Designing a minibinder against a bacterial CENP-V/GFA domain-containing protein

A tryptophan sits in a loop of the target, a bacterial CENP-V/GFA domain-containing protein. Together with neighbouring loops and strands, it forms the site for a 63-residue minibinder that approaches with two helices. All structures and binding effects described here are computed, and none is measured.

Target sequence: MKGECFCTDIKFRITRPTLWCAHCHCSMCQRSHGAGVVTWVGCVEESVVIDDEKSRLEWFRSSEEAERGFCSNCGSSMFFRSGQWPSELHIARAMIAGNLDREPAGHAYYETHVEWMELNDQLPGRQ

Starting binder, which is the first running best: QLTIKKKVPKALSKLYIERPDDKEIESIFGEFMANLSDEKIAREILERLIRIAEENGIELDIN

The predicted pose of the binder on its target:
Amino acid sequence: MKGECFCTDIKFRITRPTLWCAHCHCSMCQRSHGAGVVTWVGCVEESVVIDDEKSRLEWFRSSEEAERGFCSNCGSSMFFRSGQWPSELHIARAMIAGNLDREPAGHAYYETHVEWMELNDQLPGRQ
Amino acid sequence: QLTIKKKVPKALSKLYIERPDDKEIESIFGEFMANLSDEKIAREILERLIRIAEENGIELDIN
Repeated sequence: MKGECFCTDIKFRITRPTLWCAHCHCSMCQRSHGAGVVTWVGCVEESVVIDDEKSRLEWFRSSEEAERGFCSNCGSSMFFRSGQWPSELHIARAMIAGNLDREPAGHAYYETHVEWMELNDQLPGRQ
Repeated sequence: QLTIKKKVPKALSKLYIERPDDKEIESIFGEFMANLSDEKIAREILERLIRIAEENGIELDIN
């Protein structure tokens, strides 16, 4: 499984099965991505090989334990890592090309979901 | 020393690696994500994951 930022300067490969996939409705994801919801894919950090020859990857410390990785050239919000999820690198699903080895399993932080976008699935966490 | 909320993701990642298509493990992950703010549910989930690991001879690295 492979992916890249919008300008393609940052590329990555996922070399082992992903751990999970979920929809996050938290306000930090909404603001950092300019989106109503962000679908994340959890990976073992060492399973993600990042190719960044132009040194475009930058990290913003969004909280005491969390950082958000983005491309400094095109602005793509690509990665998340946190002490809450030890040894994991989370990848925005939209940055991964083609098929993923799993479907989303649920919704996190639905209490802050946006009212102008309706999701119609049977996944846990919408109530 | 990891808190219970940090132990759950670590236990889940180990179980996913050992049993990559296990629907029970995937369902437990969905339950954890739906209840991220609930310490009591996180503890119940961790106990359930420990039992699954023991039943399958899988050692969790969560201490």

1. In the binder's first helix, Y16 rests against the target's L19 and W20, while F32 in the second helix lies on the target's W85. What is the expected effect of Y16T/F32M on binding? It is expected to diminish binding. The variant has no reliable docked position, and either replacement could be responsible.

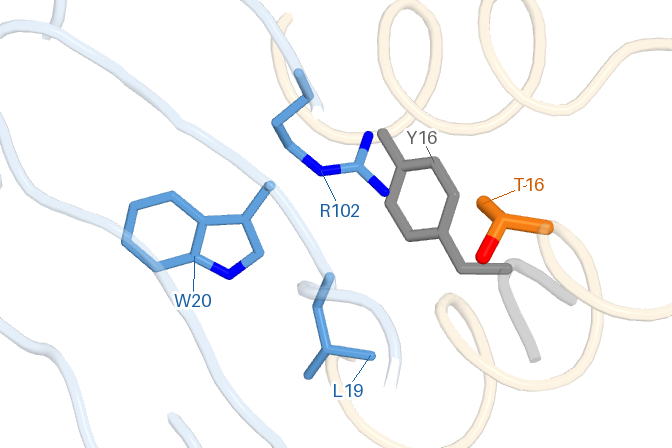
Y16T, laid onto the earlier design's pose near L19, W20 and R102, with the old side chain gray, the new one orange and the target's residues blue. The close-ups each come from a single predicted structure, whose polar contacts are dashed; some don't hold up in repeat predictions, and the text doesn't count them.

2. Y16T alone removes the ring that meets the target's L19 and W20. Is it tolerated without loss of affinity? No, predicted affinity falls. Again the binder's placement is uncertain, so there are no contacts to read, but threonine may be too polar for these greasy neighbours.

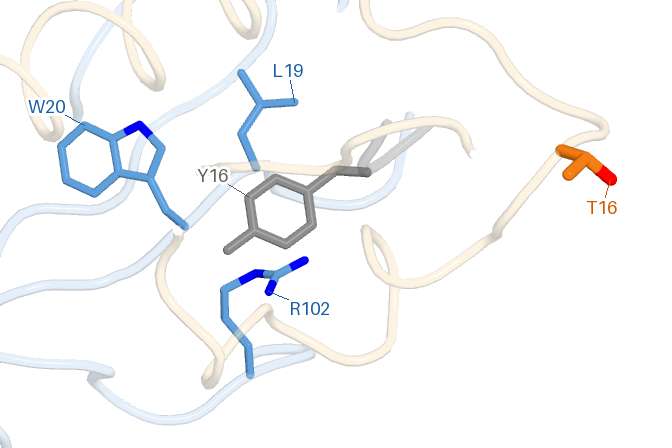
Y16T, laid onto the earlier design's pose near the target's L19, W20 and R102.

3. Y16V puts valine in place of that same ring on the target's L19 and W20. Would you agree that it makes a better binder? The prediction agrees, by a large margin, and this becomes the running best. V16 touches only L19, and the binder's F29 loses the target's A22, so added contact is not the explanation. Valine resembles threonine with a methyl in place of the hydroxyl, which suggests the position prefers a wholly nonpolar side chain.

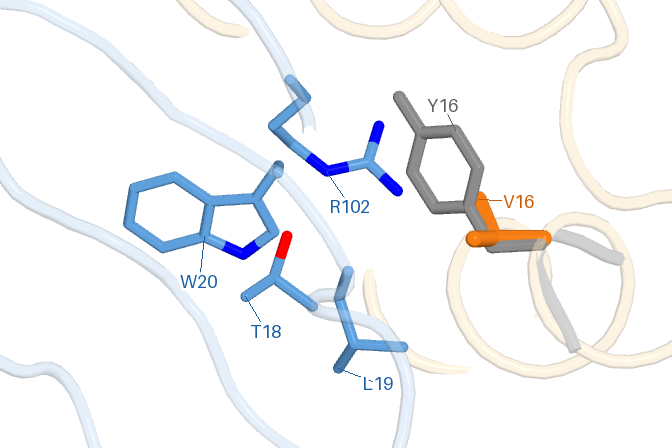
Y16V beside the target's T18, L19, W20 and R102.

4. In the first helix, P9 leans on the target's W85, and K14 has no lasting target contact. Which way does affinity move with P9A/K14E? Upward, in the model, and both replacements join Y16V in the running best. A9 still meets W85, E14 stays free, and the binder's I17 picks up the target's V44, as in the starting design. Alanine may steady the helix by supplying the backbone NH that proline lacks, but its effect cannot be separated from the charge reversal.

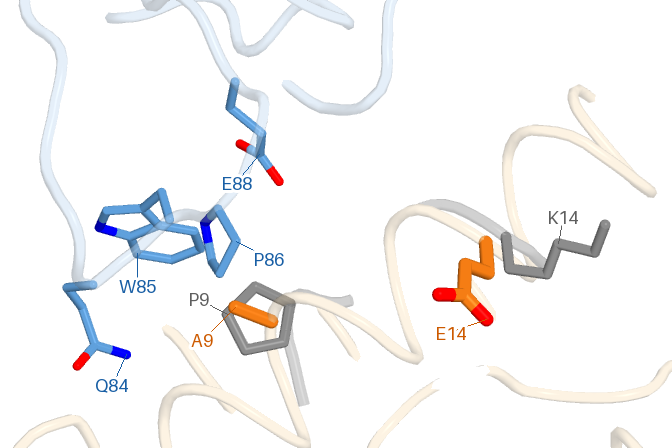
P9A/K14E with the target's Q84, W85, P86 and E88.

5. K5, early in the first helix, makes a backbone hydrogen bond with the target's Q84. Is K5Q a stronger binder than the running best, or a weaker one? Neither: it is predicted to bind equivalently and is not kept. Q5 only grazes Q84, while the binder's P20 and L36 gain contact with the target's P17 and W85, respectively. The hydrogen bond may be worth little, or these gains may offset it.

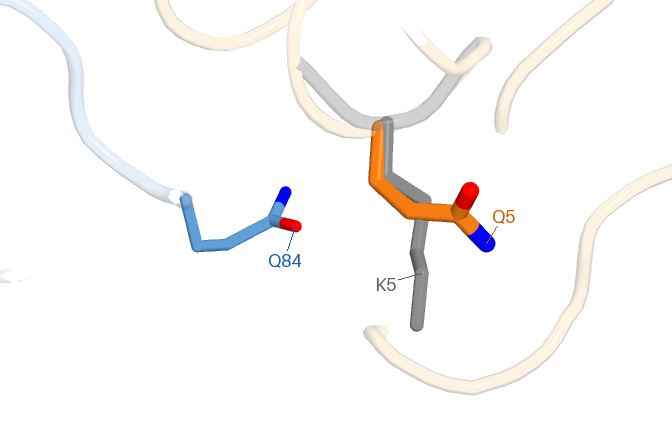
K5Q beside the target's Q84.

6. E26 in the second helix forms a salt bridge with the target's R102. Is E26D predicted to bind more strongly? No, it appears comparable, and glutamate stays. The shorter aspartate keeps the bridge, and the binder's P20 settles against the target's P17. Either acid apparently reaches the flexible arginine.

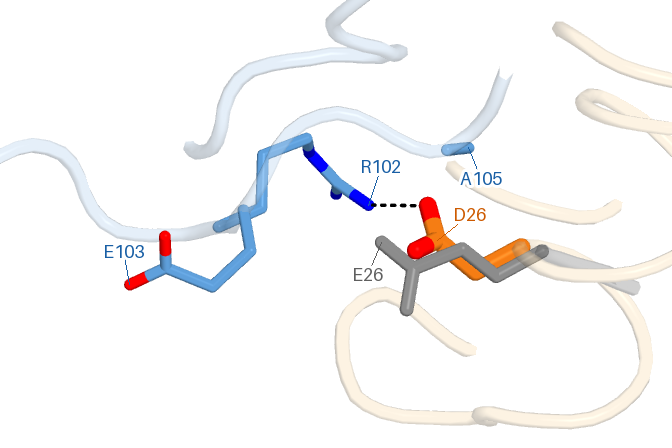
E26D with the target's R102, E103 and A105.

7. K5Y places an aromatic ring at the position that hydrogen-bonds to the target's Q84. What effect should it have? Essentially none is expected, and lysine is retained. Like glutamine, tyrosine only brushes Q84, this time with no gains elsewhere, so the bond seems dispensable.

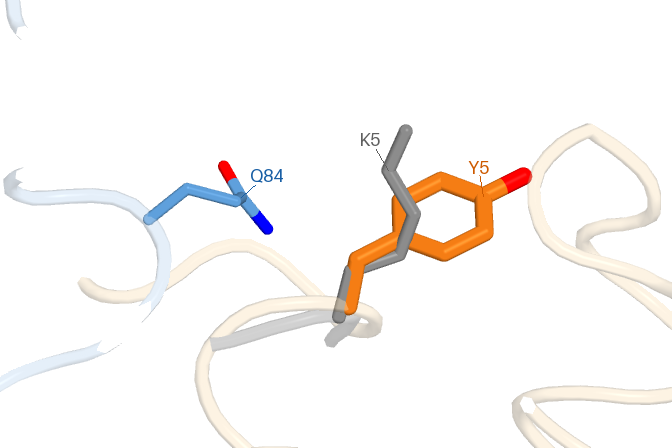
K5Y beside the target's Q84.

8. F32M, now on its own, exchanges the ring lying on the target's W85 for a flexible chain. Does affinity survive the replacement intact? No, the model shows a loss, and F32 stays. Methionine still reaches W85, but probably matches its flat indole less well than another aromatic ring does.

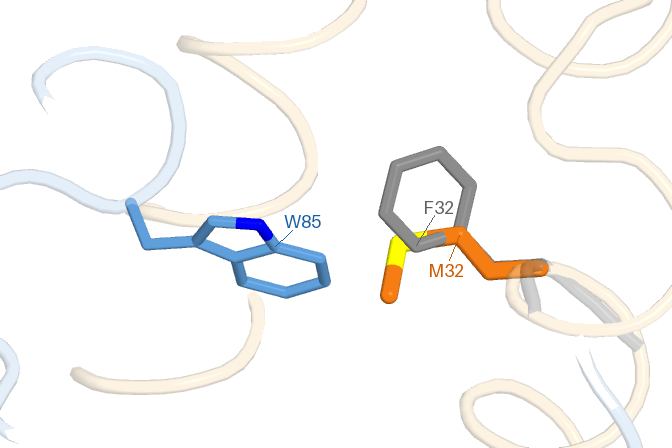
F32M beside the target's W85.

9. L36, in the loop after the second helix, sits against the target's Y109. Is it fair to claim that L36H binds better? No, it is predicted to bind worse and is set aside. H36 contacts the target's W85 instead of Y109. The binder's K5 also loses its hydrogen bond, while its P20 gains the target's P17. Giving up a nonpolar contact on Y109 is a plausible cost.

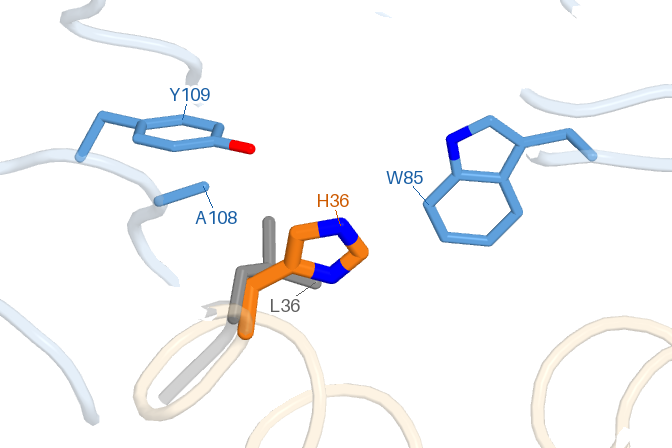
L36H with the target's W85, A108 and Y109.

10. K6 in the first helix forms a salt bridge with the target's E65 and lies along G83 and Q84, while E31 in the second only skims the target's P124. Where does K6H/E31W take affinity? Downward, by prediction, so neither is kept. H6 retains only Q84, and W31 gains no real hold on P124, although the binder's P20 meets the target's P17. Reduced contact at position 6 or an exposed tryptophan could be the cause.

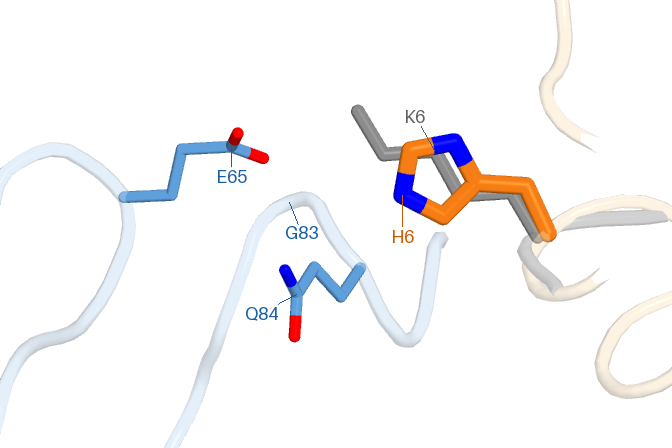
K6H with the target's E65, G83 and Q84.

11. In the second helix, F29 touches the target's W20 and W85, and M33 touches its A22, W85 and A108. Which describes F29L/M33W, stronger or weaker? Weaker, as modelled, and the running best stands. W33 keeps methionine's partners and adds W20, but L29 holds only W20, and the binder's F32 comes off W85. The pair seems to disrupt the packing around W85, whether through the smaller leucine, the bulkier tryptophan or both.

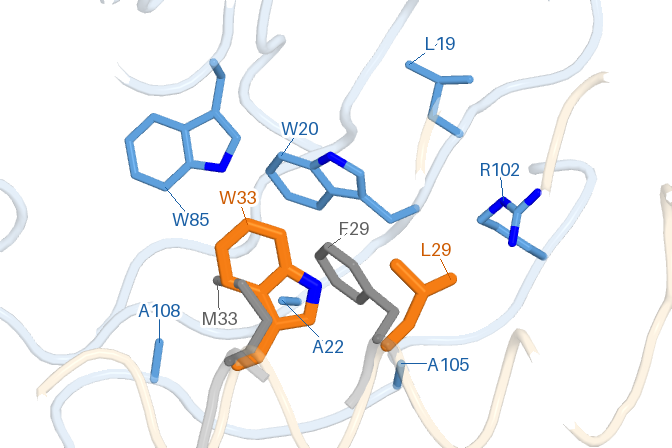
F29L/M33W among the target's W20, A22, W85 and A108.

12. The binder's loop residue P20 lightly touches the target's P17 and R102, and G30 in the second helix just brushes its A105, G106 and P124. Does P20V/G30F bind more strongly? No, it is predicted to bind far more weakly and is dropped. V20 has no steady partner. F30 presses on the target's A22, A105 and G106, while the binder's M33 loses A22 and its A34 loses P124. The ring may wedge the helix away, though the lost proline could also matter.

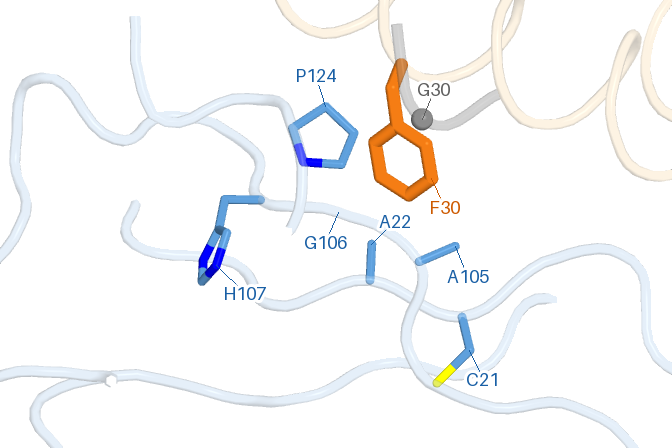
G30F with the target's A22, A105, G106 and P124.

13. V16M lengthens the first-helix side chain that rests on the target's L19. What should this do to binding? It is expected to make little difference, so valine stays. M16 reaches both L19 and W20, and the binder's F29 regains the target's A22. Since valine and methionine fare alike, nonpolar character seems to matter more than size. Tyrosine and threonine both carry a hydroxyl.

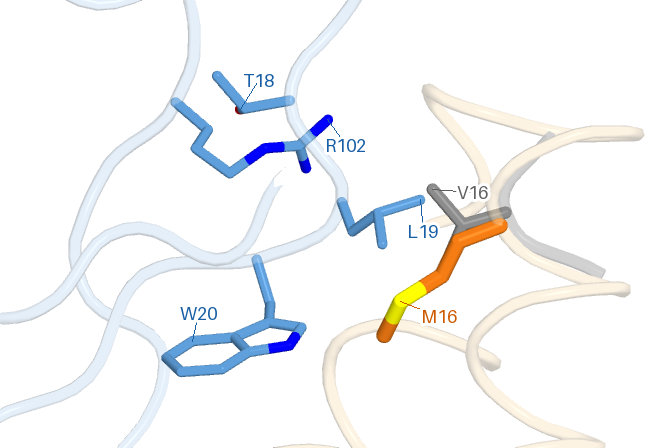
V16M beside the target's T18, L19, W20 and R102.

14. A34 in the second helix meets the target's P124, and nearby L36 meets its Y109. Is A34N/L36I tolerated? No, predicted affinity drops sharply, and both are rejected. Each new residue keeps the same partner, so the contacts do not explain the loss. Asparagine's polarity or isoleucine's different branching might fit poorly.

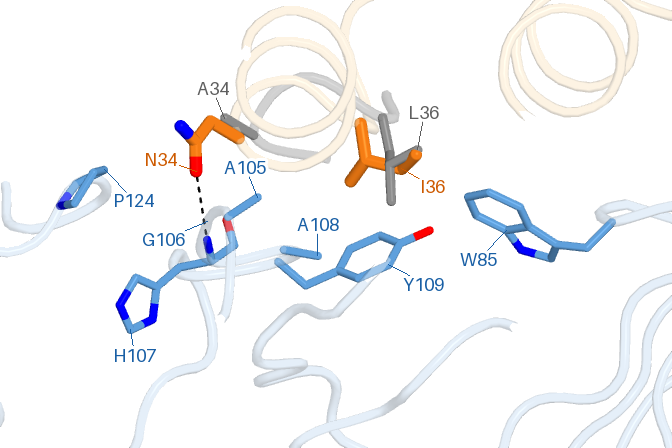
A34N/L36I with the target's W85, A108, Y109 and P124.

15. F32I swaps the ring on the target's W85 for a branched aliphatic side chain. Do you agree that it improves on the running best? The prediction disagrees: it binds far worse and is discarded. I32 makes no stable contact, the binder's F29 also leaves W85, and its M33 leaves the target's A108. F32 appears to support the whole cluster, a role that methionine partly fills and isoleucine does not.

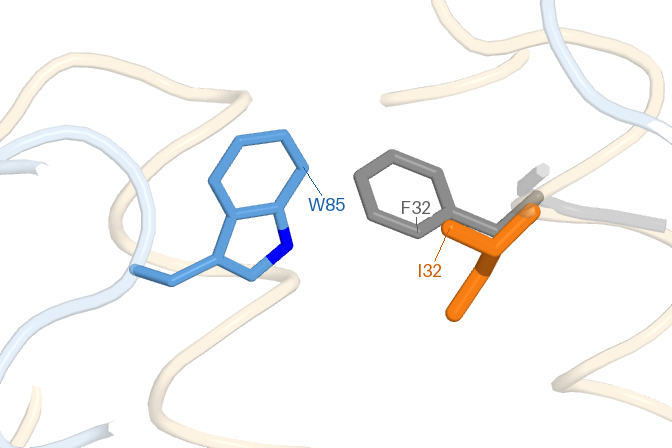
F32I beside the target's W85.

16. K6Q removes the charge that pairs with the target's E65, at the position lying along G83 and Q84. Which way does affinity move? It stays put in the model, and lysine remains. Q6 loses the salt bridge but hydrogen-bonds to the G83 backbone and still rests on Q84. One polar contact apparently stands in for the other.

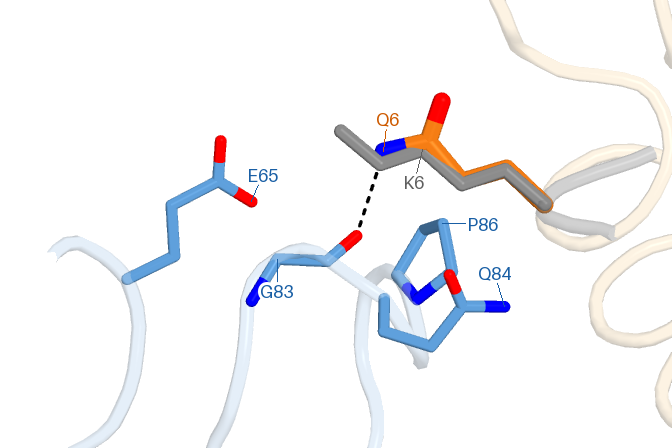
K6Q with the target's E65, G83, Q84 and P86.

The overall best carries P9A/K14E/Y16V. It has a confidently modelled interface and is predicted to bind far better than the start.

Final binder: QLTIKKKVAKALSELVIERPDDKEIESIFGEFMANLSDEKIAREILERLIRIAEENGIELDIN

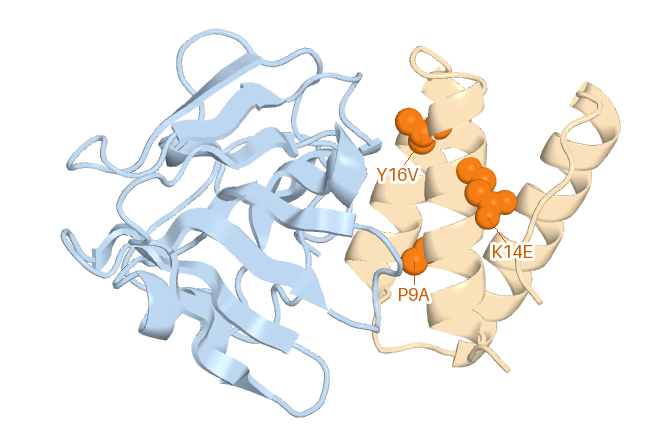
The final complex, with the target pale blue, the binder pale orange and the side chains that differ from the start as orange spheres.

The predictions favor a nonpolar cluster around the target's W85, built from the binder's A9, F29, F32 and M33, with phenylalanine clearly preferred at 32. At the target's L19, which the binder's S13 and I17 also touch, they favor valine or methionine at position 16 over tyrosine or threonine. They support leucine at 36 against the target's Y109, and A9 with E14 as a pair.

The polar contacts look more forgiving. Binder position 26 accepts either acid opposite the target's R102, position 6 takes lysine or glutamine, and position 5 takes lysine, glutamine or tyrosine. Bulky rings at 30, 31 and 33 and asparagine at 34 are best treated with caution, though each was tried only alongside another replacement. Above all, the predictions favor avoiding new contacts that come at the expense of the packing around W85.